Antibody binding to an archaeal DUF424 protein

The target was a DUF424 domain-containing protein from Candidatus Micrarchaeota, possibly a single domain of it: MLLMKIFKKKNEKIVAVCDAELIGKVLREGELVLNLEKYADFYNGEQADEESVERELLTATSINLVGDKATGIAKRMKLVRDSDIKRIQKVPHVQVYRI

The starting binder was an antibody Fv: VH: QVQLQQSGSELVRPGASVKLSCKASGYTATYDYAHWVKQRPGQGLEWIGTIDLNNRATYYDEKFKNKATLTVDTSSSTAFMQLSSLTSEDSAVYFCTRLMVDSENRRLYMYWGQGTLVTVSA VL: QAVVTQESALTTSPGETVTLTCRSSTGADLSRYIVNWVQEKPDHFFTGLIGDTNNRMPGVPARFSGSLIGHKAALTITGAQTEDESVYFCALQRVRSLVFGGGTKLTVL

In silico complex, binder last:
Amino acid sequence: MLLMKIFKKKNEKIVAVCDAELIGKVLREGELVLNLEKYADFYNGEQADEESVERELLTATSINLVGDKATGIAKRMKLVRDSDIKRIQKVPHVQVYRI
Amino acid sequence: QVQLQQSGSELVRPGASVKLSCKASGYTATYDYAHWVKQRPGQGLEWIGTIDLNNRATYYDEKFKNKATLTVDTSSSTAFMQLSSLTSEDSAVYFCTRLMVDSENRRLYMYWGQGTLVTVSA
Amino acid sequence: QAVVTQESALTTSPGETVTLTCRSSTGADLSRYIVNWVQEKPDHFFTGLIGDTNNRMPGVPARFSGSLIGHKAALTITGAQTEDESVYFCALQRVRSLVFGGGTKLTVL
């Protein structure tokens, strides 16, 4: 299950997508921290299926994706490359501005 | 300006196959999806299937799954539909419509081809 | 498998404002769809009017506007003209599927 939140301002569309099971987790690896508890509101949007996520990513200007399902959609769309994906505790995340 | 050019009319016999084409020009898109649509006389529009020109994935309506085969030549921005085992029920006008995401403004545009008449006659 | 419902026919007069509607038979939230509007003119000539909900296609007159009102999509013609007499289809589109309405025959008298 995926959660999707969309932020629009003027000429910007930010699409944030998170695998739902990751909400509320704090991921740490060395000095790197991905705090999905503190930043839950950024990701805790509407339930979305993969097709709905794909639809919104088509027109996004910036993306922020966390989890295997969320990042996998963007890879299949060729929106991101493997080099764009960072991992903390094996959880992939992508943050790309002005794509 | 975007132009979709579909291939010419076909007159074919029952049991034959036909391959229709849909070439897009005048556009630079980040995503391009070709939908194929059937219109029989006096009837509405039926979606046949979709091919994603970016990754070549195909999606079919269930009733056309064994009738239509969608392919693409990405270098020429041309989508193809092969219809097999033709019967009189396949006589129709077939439209190509393209959902495109403009590379500059990121908006969704939907363009229509002129249609291709297929007549299946014994 | 949703059925897309449109008015079968509407009549208006030159200069009047007319609104065509489009909805899913299941009452689905249409904000999840790419909602297209397309005009069919004689000889199977289809012209896209609205590419996504309210995004007017290039070259389409400004009197055509799209909107989403509740769980219904709408095409509004502000100041209808005699050449607007046509059949208008809406389509509910997901990335991987497309479902058309039955079309609305608009008469302008």

Residues are numbered sequentially along each chain; H: and L: mark the antibody's heavy and light chains, and unprefixed residues belong to the target. The site covered a largely helical stretch from Asp49 to Thr61, a helix end and loop from Arg76 to Leu79, and Ile99. Initially the heavy chain lay over Leu58 and Met77, while the light chain faced Asp49, Glu51, Glu54 and Arg55. All structures and binding outcomes here were computed by a model, not measured.

Round 1 changed H:aspartate 52 to tyrosine and L:arginine 94 to glycine, and the modelled interaction got weaker, with no reliable pose. H:Asp52 had sat near the like-charged Glu54, while L:Arg94 had formed a salt bridge to Asp49 and a hydrogen bond to Ser52. Losing those bonds may have outweighed any relief of repulsion. The starting design remained the current lead.

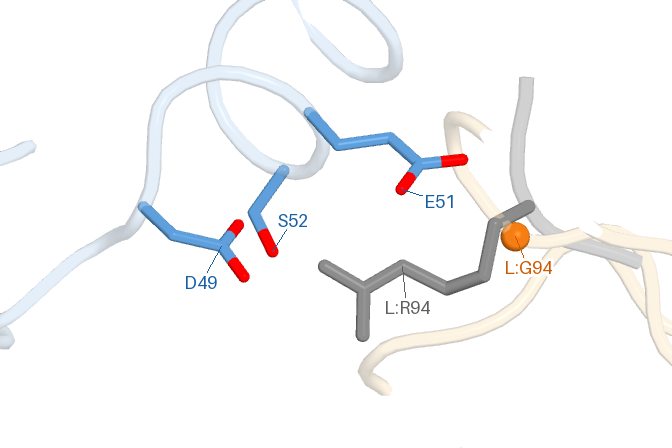
L:arginine 94 to glycine near Asp49, Glu51 and Ser52, overlaid on the earlier pose, with the old side chain gray, the new orange and target residues blue. The close-ups each come from a single predicted structure, whose polar contacts are dashed; the description keeps to bonds found in a majority of the models.

Round 2 changed H:asparagine 55 to glutamine and L:valine 95 to proline, and computed binding went up. The glutamine rested against Arg76 instead of hydrogen-bonding to its backbone. Proline, lacking an amide hydrogen, gave up a backbone bond to Glu51 but lay against Glu51, Glu54 and Arg55. Its ring may have steadied the loop, though neither edit was tested alone. Both entered the current lead.

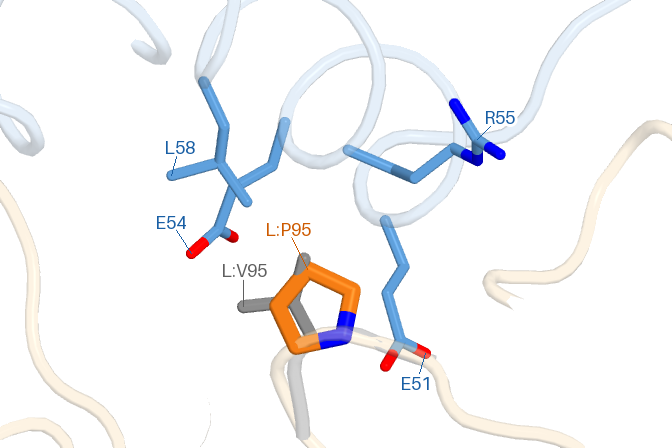
L:valine 95 to proline beside Glu51, Glu54, Arg55 and Leu58.

Round 3 took H:tyrosine 31 to aspartate, H:tyrosine 33 to tryptophan, L:arginine 94 to glutamine and L:proline 95 to glycine. The variant was far less likely to bind, by the model, and had no dependable pose. Both tyrosines had covered Leu58, and H:Tyr33 had bonded to Glu54. A carboxylate suits a greasy surface poorly, and glutamine cannot replace arginine's salt bridges.

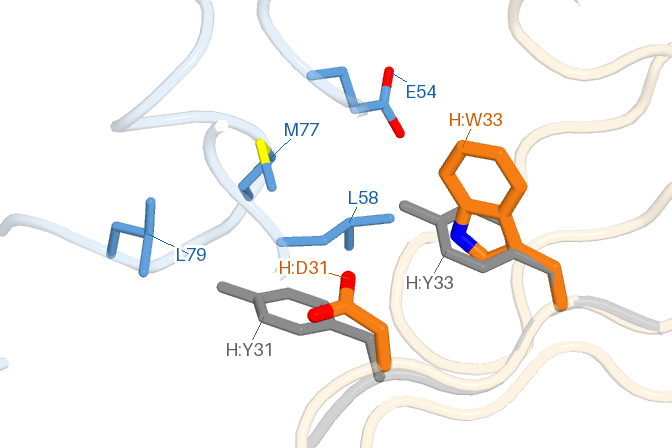
H:tyrosine 31 to aspartate and H:tyrosine 33 to tryptophan near Glu54, Leu58 and Met77, overlaid on the earlier pose.

Round 4 combined H:tyrosine 31 to histidine, H:leucine 108 to isoleucine, L:proline 95 to leucine and L:serine 97 to isoleucine. Computed binding fell sharply. With no trustworthy pose the cause was unclear, but the edits altered side chains touching Leu58, Thr59 and Met77 and removed the proline's constraint.

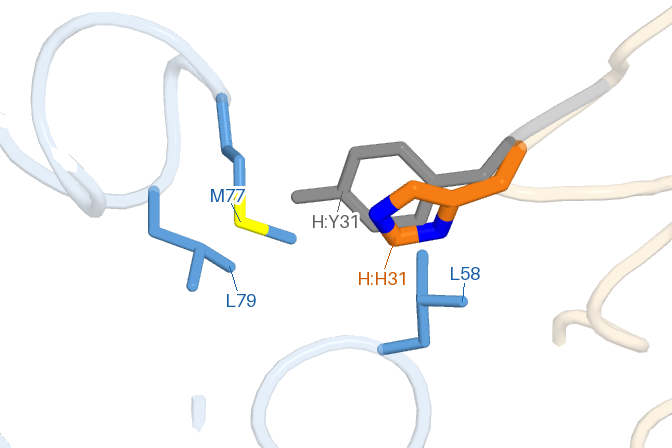
H:tyrosine 31 to histidine near Leu58, Met77 and Leu79, overlaid on the earlier pose.

Round 5 changed H:tyrosine 31 to phenylalanine, H:aspartate 52 to valine, H:asparagine 105 to aspartate and L:aspartate 29 to serine. The set was predicted to improve binding. H:Phe31 lost the hydrogen bond to the Met77 backbone but contacted Leu79 as well as Leu58 and Met77, and H:Gln55 now touched Met77. H:Val52 made no lasting contact but removed the negative charge beside Glu54. Better nonpolar packing and less repulsion were both plausible contributors; the other two positions stayed off the target. All four edits joined the current lead.

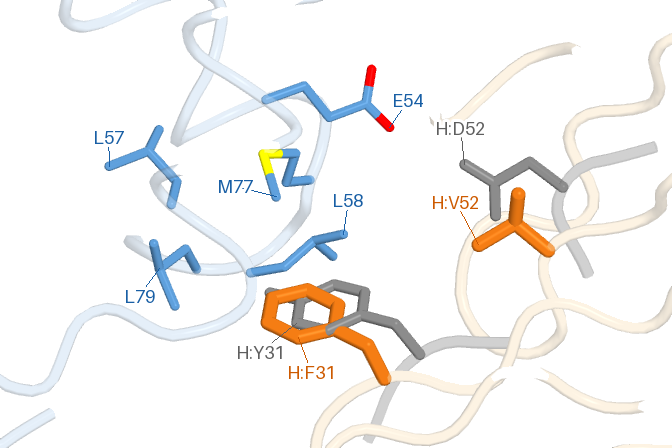
H:tyrosine 31 to phenylalanine and H:aspartate 52 to valine near Glu54, Leu58, Met77 and Leu79.

In round 6, L:arginine 94 to lysine and L:arginine 96 to lysine weakened the modelled interaction. The lysines kept salt bridges to Glu51 and Glu54 respectively, but L:Lys94 lost Asp49 and Ser52, and L:Lys96 lost its contacts with Glu51. Charge alone seemed insufficient: arginine's longer reach and broad guanidinium group can engage several partners at once.

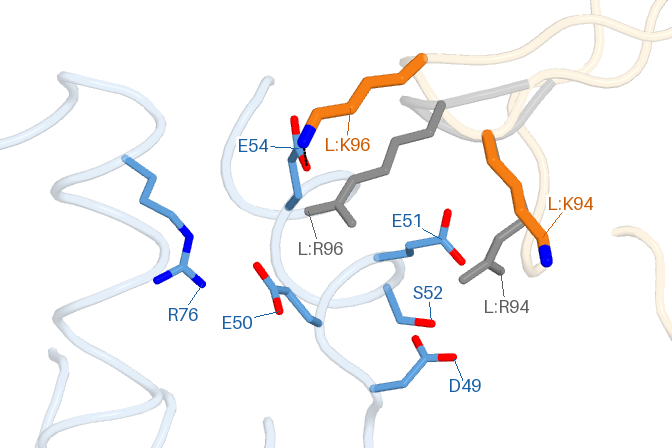
L:arginine 94 to lysine and L:arginine 96 to lysine beside Asp49, Glu51, Ser52 and Glu54.

Round 7 made the edits H:phenylalanine 31 to tyrosine, H:glutamine 55 to arginine, L:isoleucine 34 to leucine and L:aspartate 52 to leucine. Predicted binding dropped steeply, and the model could not place the antibody with confidence. L:Ile34 had leaned on Arg55 while L:Asp52 paired with its charge, something leucine cannot do. The new arginine may also have been unwelcome near Arg76 and Lys78.

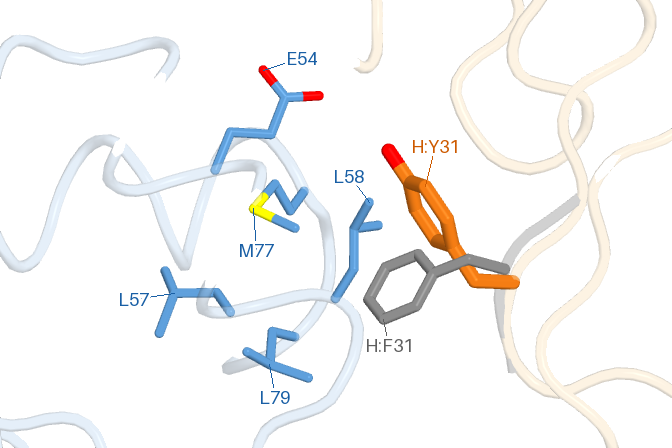
H:phenylalanine 31 to tyrosine near Leu58, Met77 and Leu79, overlaid on the earlier pose.

Round 8 changed L:tyrosine 33 to glutamate, L:isoleucine 34 to valine and L:proline 95 to glycine. The modelled interaction became much weaker, without a credible pose. All three original residues had met Arg55, L:Tyr33 through a backbone hydrogen bond and the others through packing. Smaller side chains and a looser loop may have undone that cradle.

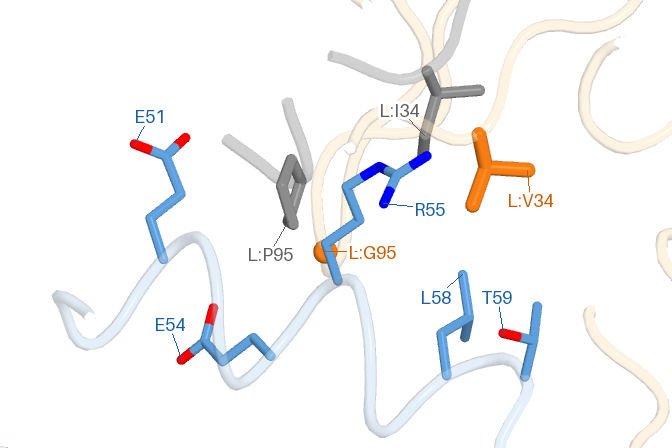
L:proline 95 to glycine and L:isoleucine 34 to valine near Glu51, Glu54 and Arg55.

With round 9, H:phenylalanine 31 to isoleucine and L:serine 31 to leucine, computed binding went down. H:Ile31 still touched Leu58, as H:Leu108 now did, but no longer reached Met77 or Leu79. The light-chain position only grazed Arg55 either way, so the likelier explanation was that isoleucine could not span the patch the ring had covered.

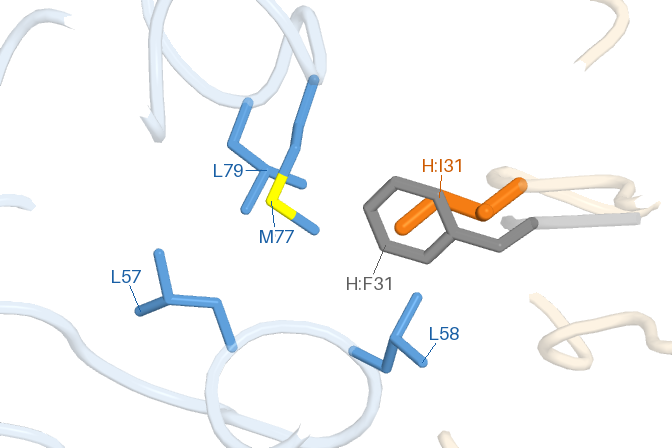
H:phenylalanine 31 to isoleucine near Leu58, Met77 and Leu79.

Round 10 brought H:arginine 106 to valine, H:leucine 108 to isoleucine, L:isoleucine 34 to threonine and L:arginine 96 to proline, and was predicted to impair binding severely. The antibody adopted a different pose, with H:Val106 against Phe7, Ile14 and nearby residues, H:Ile108 on Tyr97 and L:Thr34 on Arg98. These contacts apparently could not replace H:Arg106's hydrogen bonds to the Ala60 and Ile99 backbones or L:Arg96's salt bridge to Glu54.

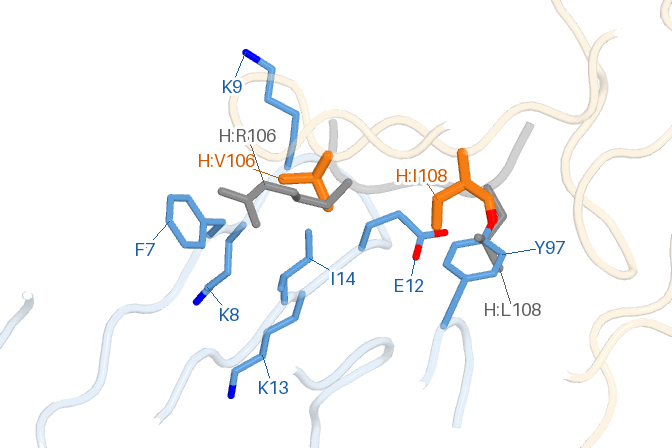
H:arginine 106 to valine and H:leucine 108 to isoleucine near Phe7, Ile14 and Tyr97, with the old binder overlaid on the new pose.

Round 11 changed L:tyrosine 33 to arginine, L:proline 95 to serine and L:arginine 96 to threonine. The model rated binding far less likely and found no convincing pose. Threonine could not pair with Glu54 as arginine had, serine offered less packing than proline, and L:Arg33 would have brought positive charge near Arg55.

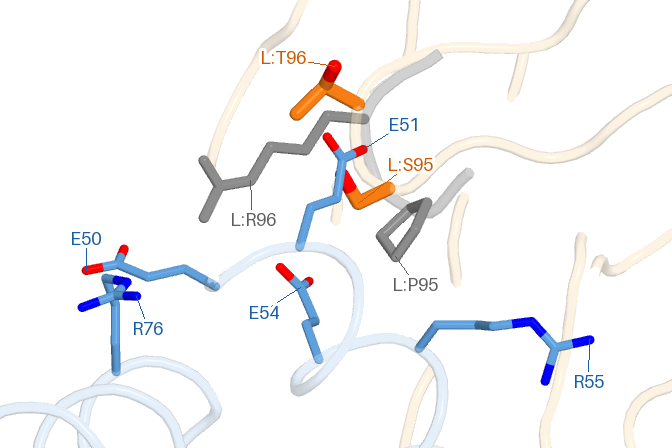
L:proline 95 to serine and L:arginine 96 to threonine near Glu51, Glu54 and Arg55, overlaid on the earlier pose.

Round 12 tried H:valine 101 to arginine, H:arginine 106 to isoleucine, L:aspartate 52 to glutamate and L:serine 97 to threonine. Computed binding plunged, leaving the pose uncertain. H:Val101 had rested on Leu58, a poor partner for a charged group, and isoleucine had no side-chain donors for the Ala60 and Ile99 backbones. Whether glutamate could still pair with Arg55 remained unknown.

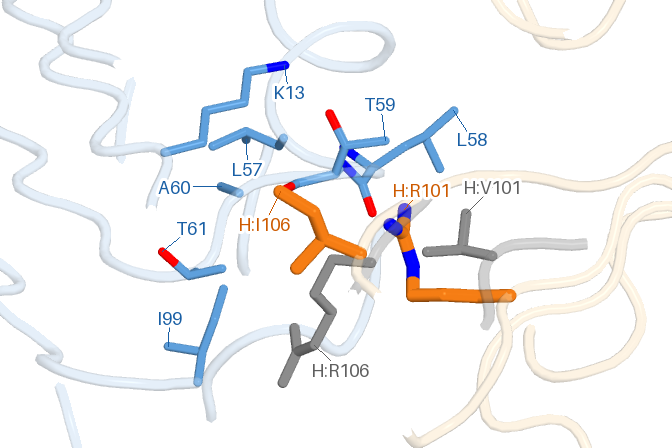
H:arginine 106 to isoleucine and H:valine 101 to arginine near Leu58, Ala60 and Ile99, overlaid on the earlier pose.

Round 13 paired H:phenylalanine 31 to serine with L:tyrosine 33 to valine, and the modelled interaction weakened greatly. No reliable pose emerged. Serine was probably too small and polar to cover Leu58, Met77 and Leu79, although valine might also have disturbed the backbone bond to Arg55.

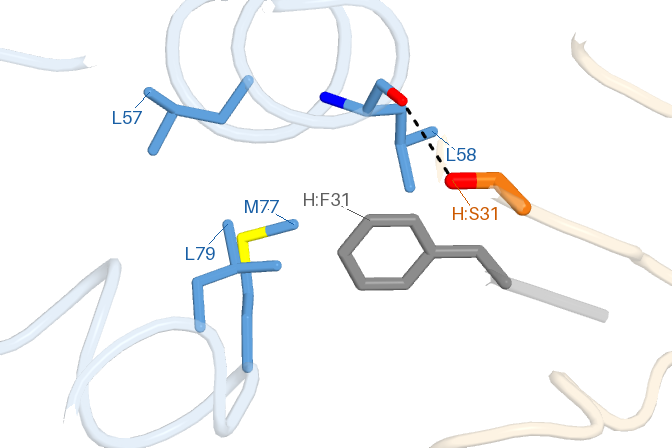
H:phenylalanine 31 to serine near Leu58, Met77 and Leu79.

Round 14 changed H:glutamine 55 to asparagine, L:arginine 32 to lysine and L:serine 97 to threonine, and the modelled interaction got stronger. The restored H:Asn55 traded contact with Met77 for a hydrogen bond to the Arg76 backbone and packing against Lys78, while H:Asn54 lost its backbone bond to Lys78. The edited light-chain residues made little or no contact, but L:Pro95 gained packing with Leu58 and L:Arg96 with Glu54. Either the shorter amide or a subtle loop adjustment could have helped. This variant became the current lead.

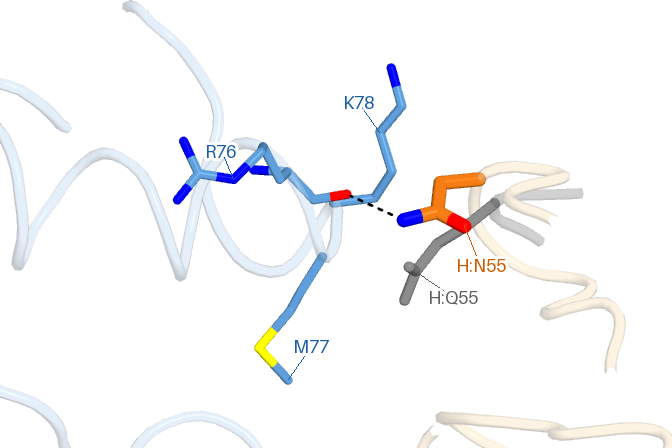
H:glutamine 55 to asparagine beside Arg76, Met77 and Lys78.

Round 15 took H:asparagine 55 to arginine, L:tyrosine 33 to valine, L:arginine 94 to serine and L:arginine 96 to tryptophan. Binding was predicted to suffer badly, and no pose was well supported. The two original arginines had bridged to Asp49, Glu50, Glu51 and Glu54, so neutral replacements presumably left that acidic cluster without partners.

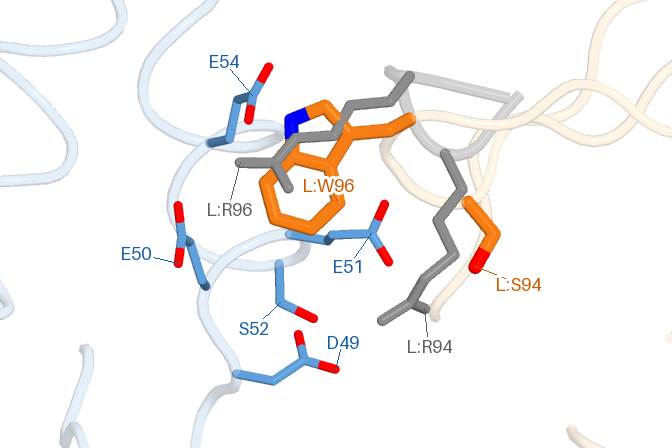
L:arginine 96 to tryptophan and L:arginine 94 to serine near Asp49, Glu50, Glu51 and Glu54, overlaid on the earlier pose.

Round 16 changed H:phenylalanine 31 to tyrosine, L:tyrosine 33 to isoleucine, L:arginine 94 to tyrosine and L:arginine 96 to aspartate. Computed binding went far down. H:Tyr31 kept the ring's packing and bonded to the Met77 backbone, which suggested the trouble lay elsewhere. L:Tyr94 and L:Asp96 made no steady contact, L:Ile33 merely brushed Arg55, L:Pro95 left Arg55, and H:Tyr33 lost its bond to Glu54.

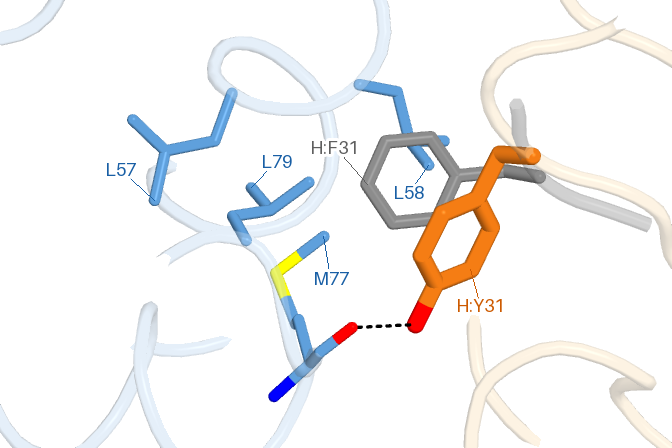
H:phenylalanine 31 to tyrosine beside Leu58, Met77 and Leu79.

The best design overall came from round 14, with a confidently modelled interface and far better predicted binding than the start. Its changes were H:Phe31, H:Val52, H:Asp105, L:Ser29, L:Lys32, L:Pro95 and L:Thr97.

Its sequence was: VH: QVQLQQSGSELVRPGASVKLSCKASGYTATFDYAHWVKQRPGQGLEWIGTIVLNNRATYYDEKFKNKATLTVDTSSSTAFMQLSSLTSEDSAVYFCTRLMVDSEDRRLYMYWGQGTLVTVSA VL: QAVVTQESALTTSPGETVTLTCRSSTGASLSKYIVNWVQEKPDHFFTGLIGDTNNRMPGVPARFSGSLIGHKAALTITGAQTEDESVYFCALQRPRTLVFGGGTKLTVL

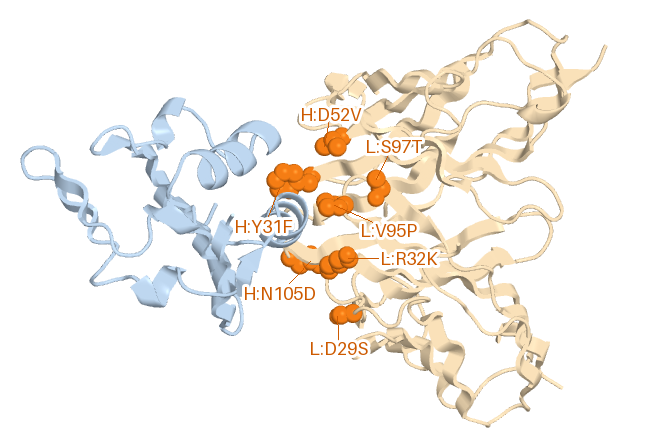
The final complex, with the target pale blue, the binder pale orange and side chains differing from the start as orange spheres.

Edits always came in groups, so single-position preferences remain inferences. The predictions favored an aromatic ring at H:31, phenylalanine in the best design, across Leu58, Met77 and Leu79, with H:Tyr33 and H:Val101 also covering Leu58 and H:Leu108 on Thr59. They favored arginines at L:94 and L:96 against the acidic cluster, with proline between them, and L:Asp52 and L:Ile34 around Arg55. At the edges, H:Asn55 and H:Arg106 supplied hydrogen bonds to the target's backbone, while a neutral H:52 avoided repelling Glu54. The model generally disfavored designs that shrank the ring or made it more polar, replaced the proline, removed Arg55's acidic partner, or exchanged those interface arginines, even the light-chain pair for lysines.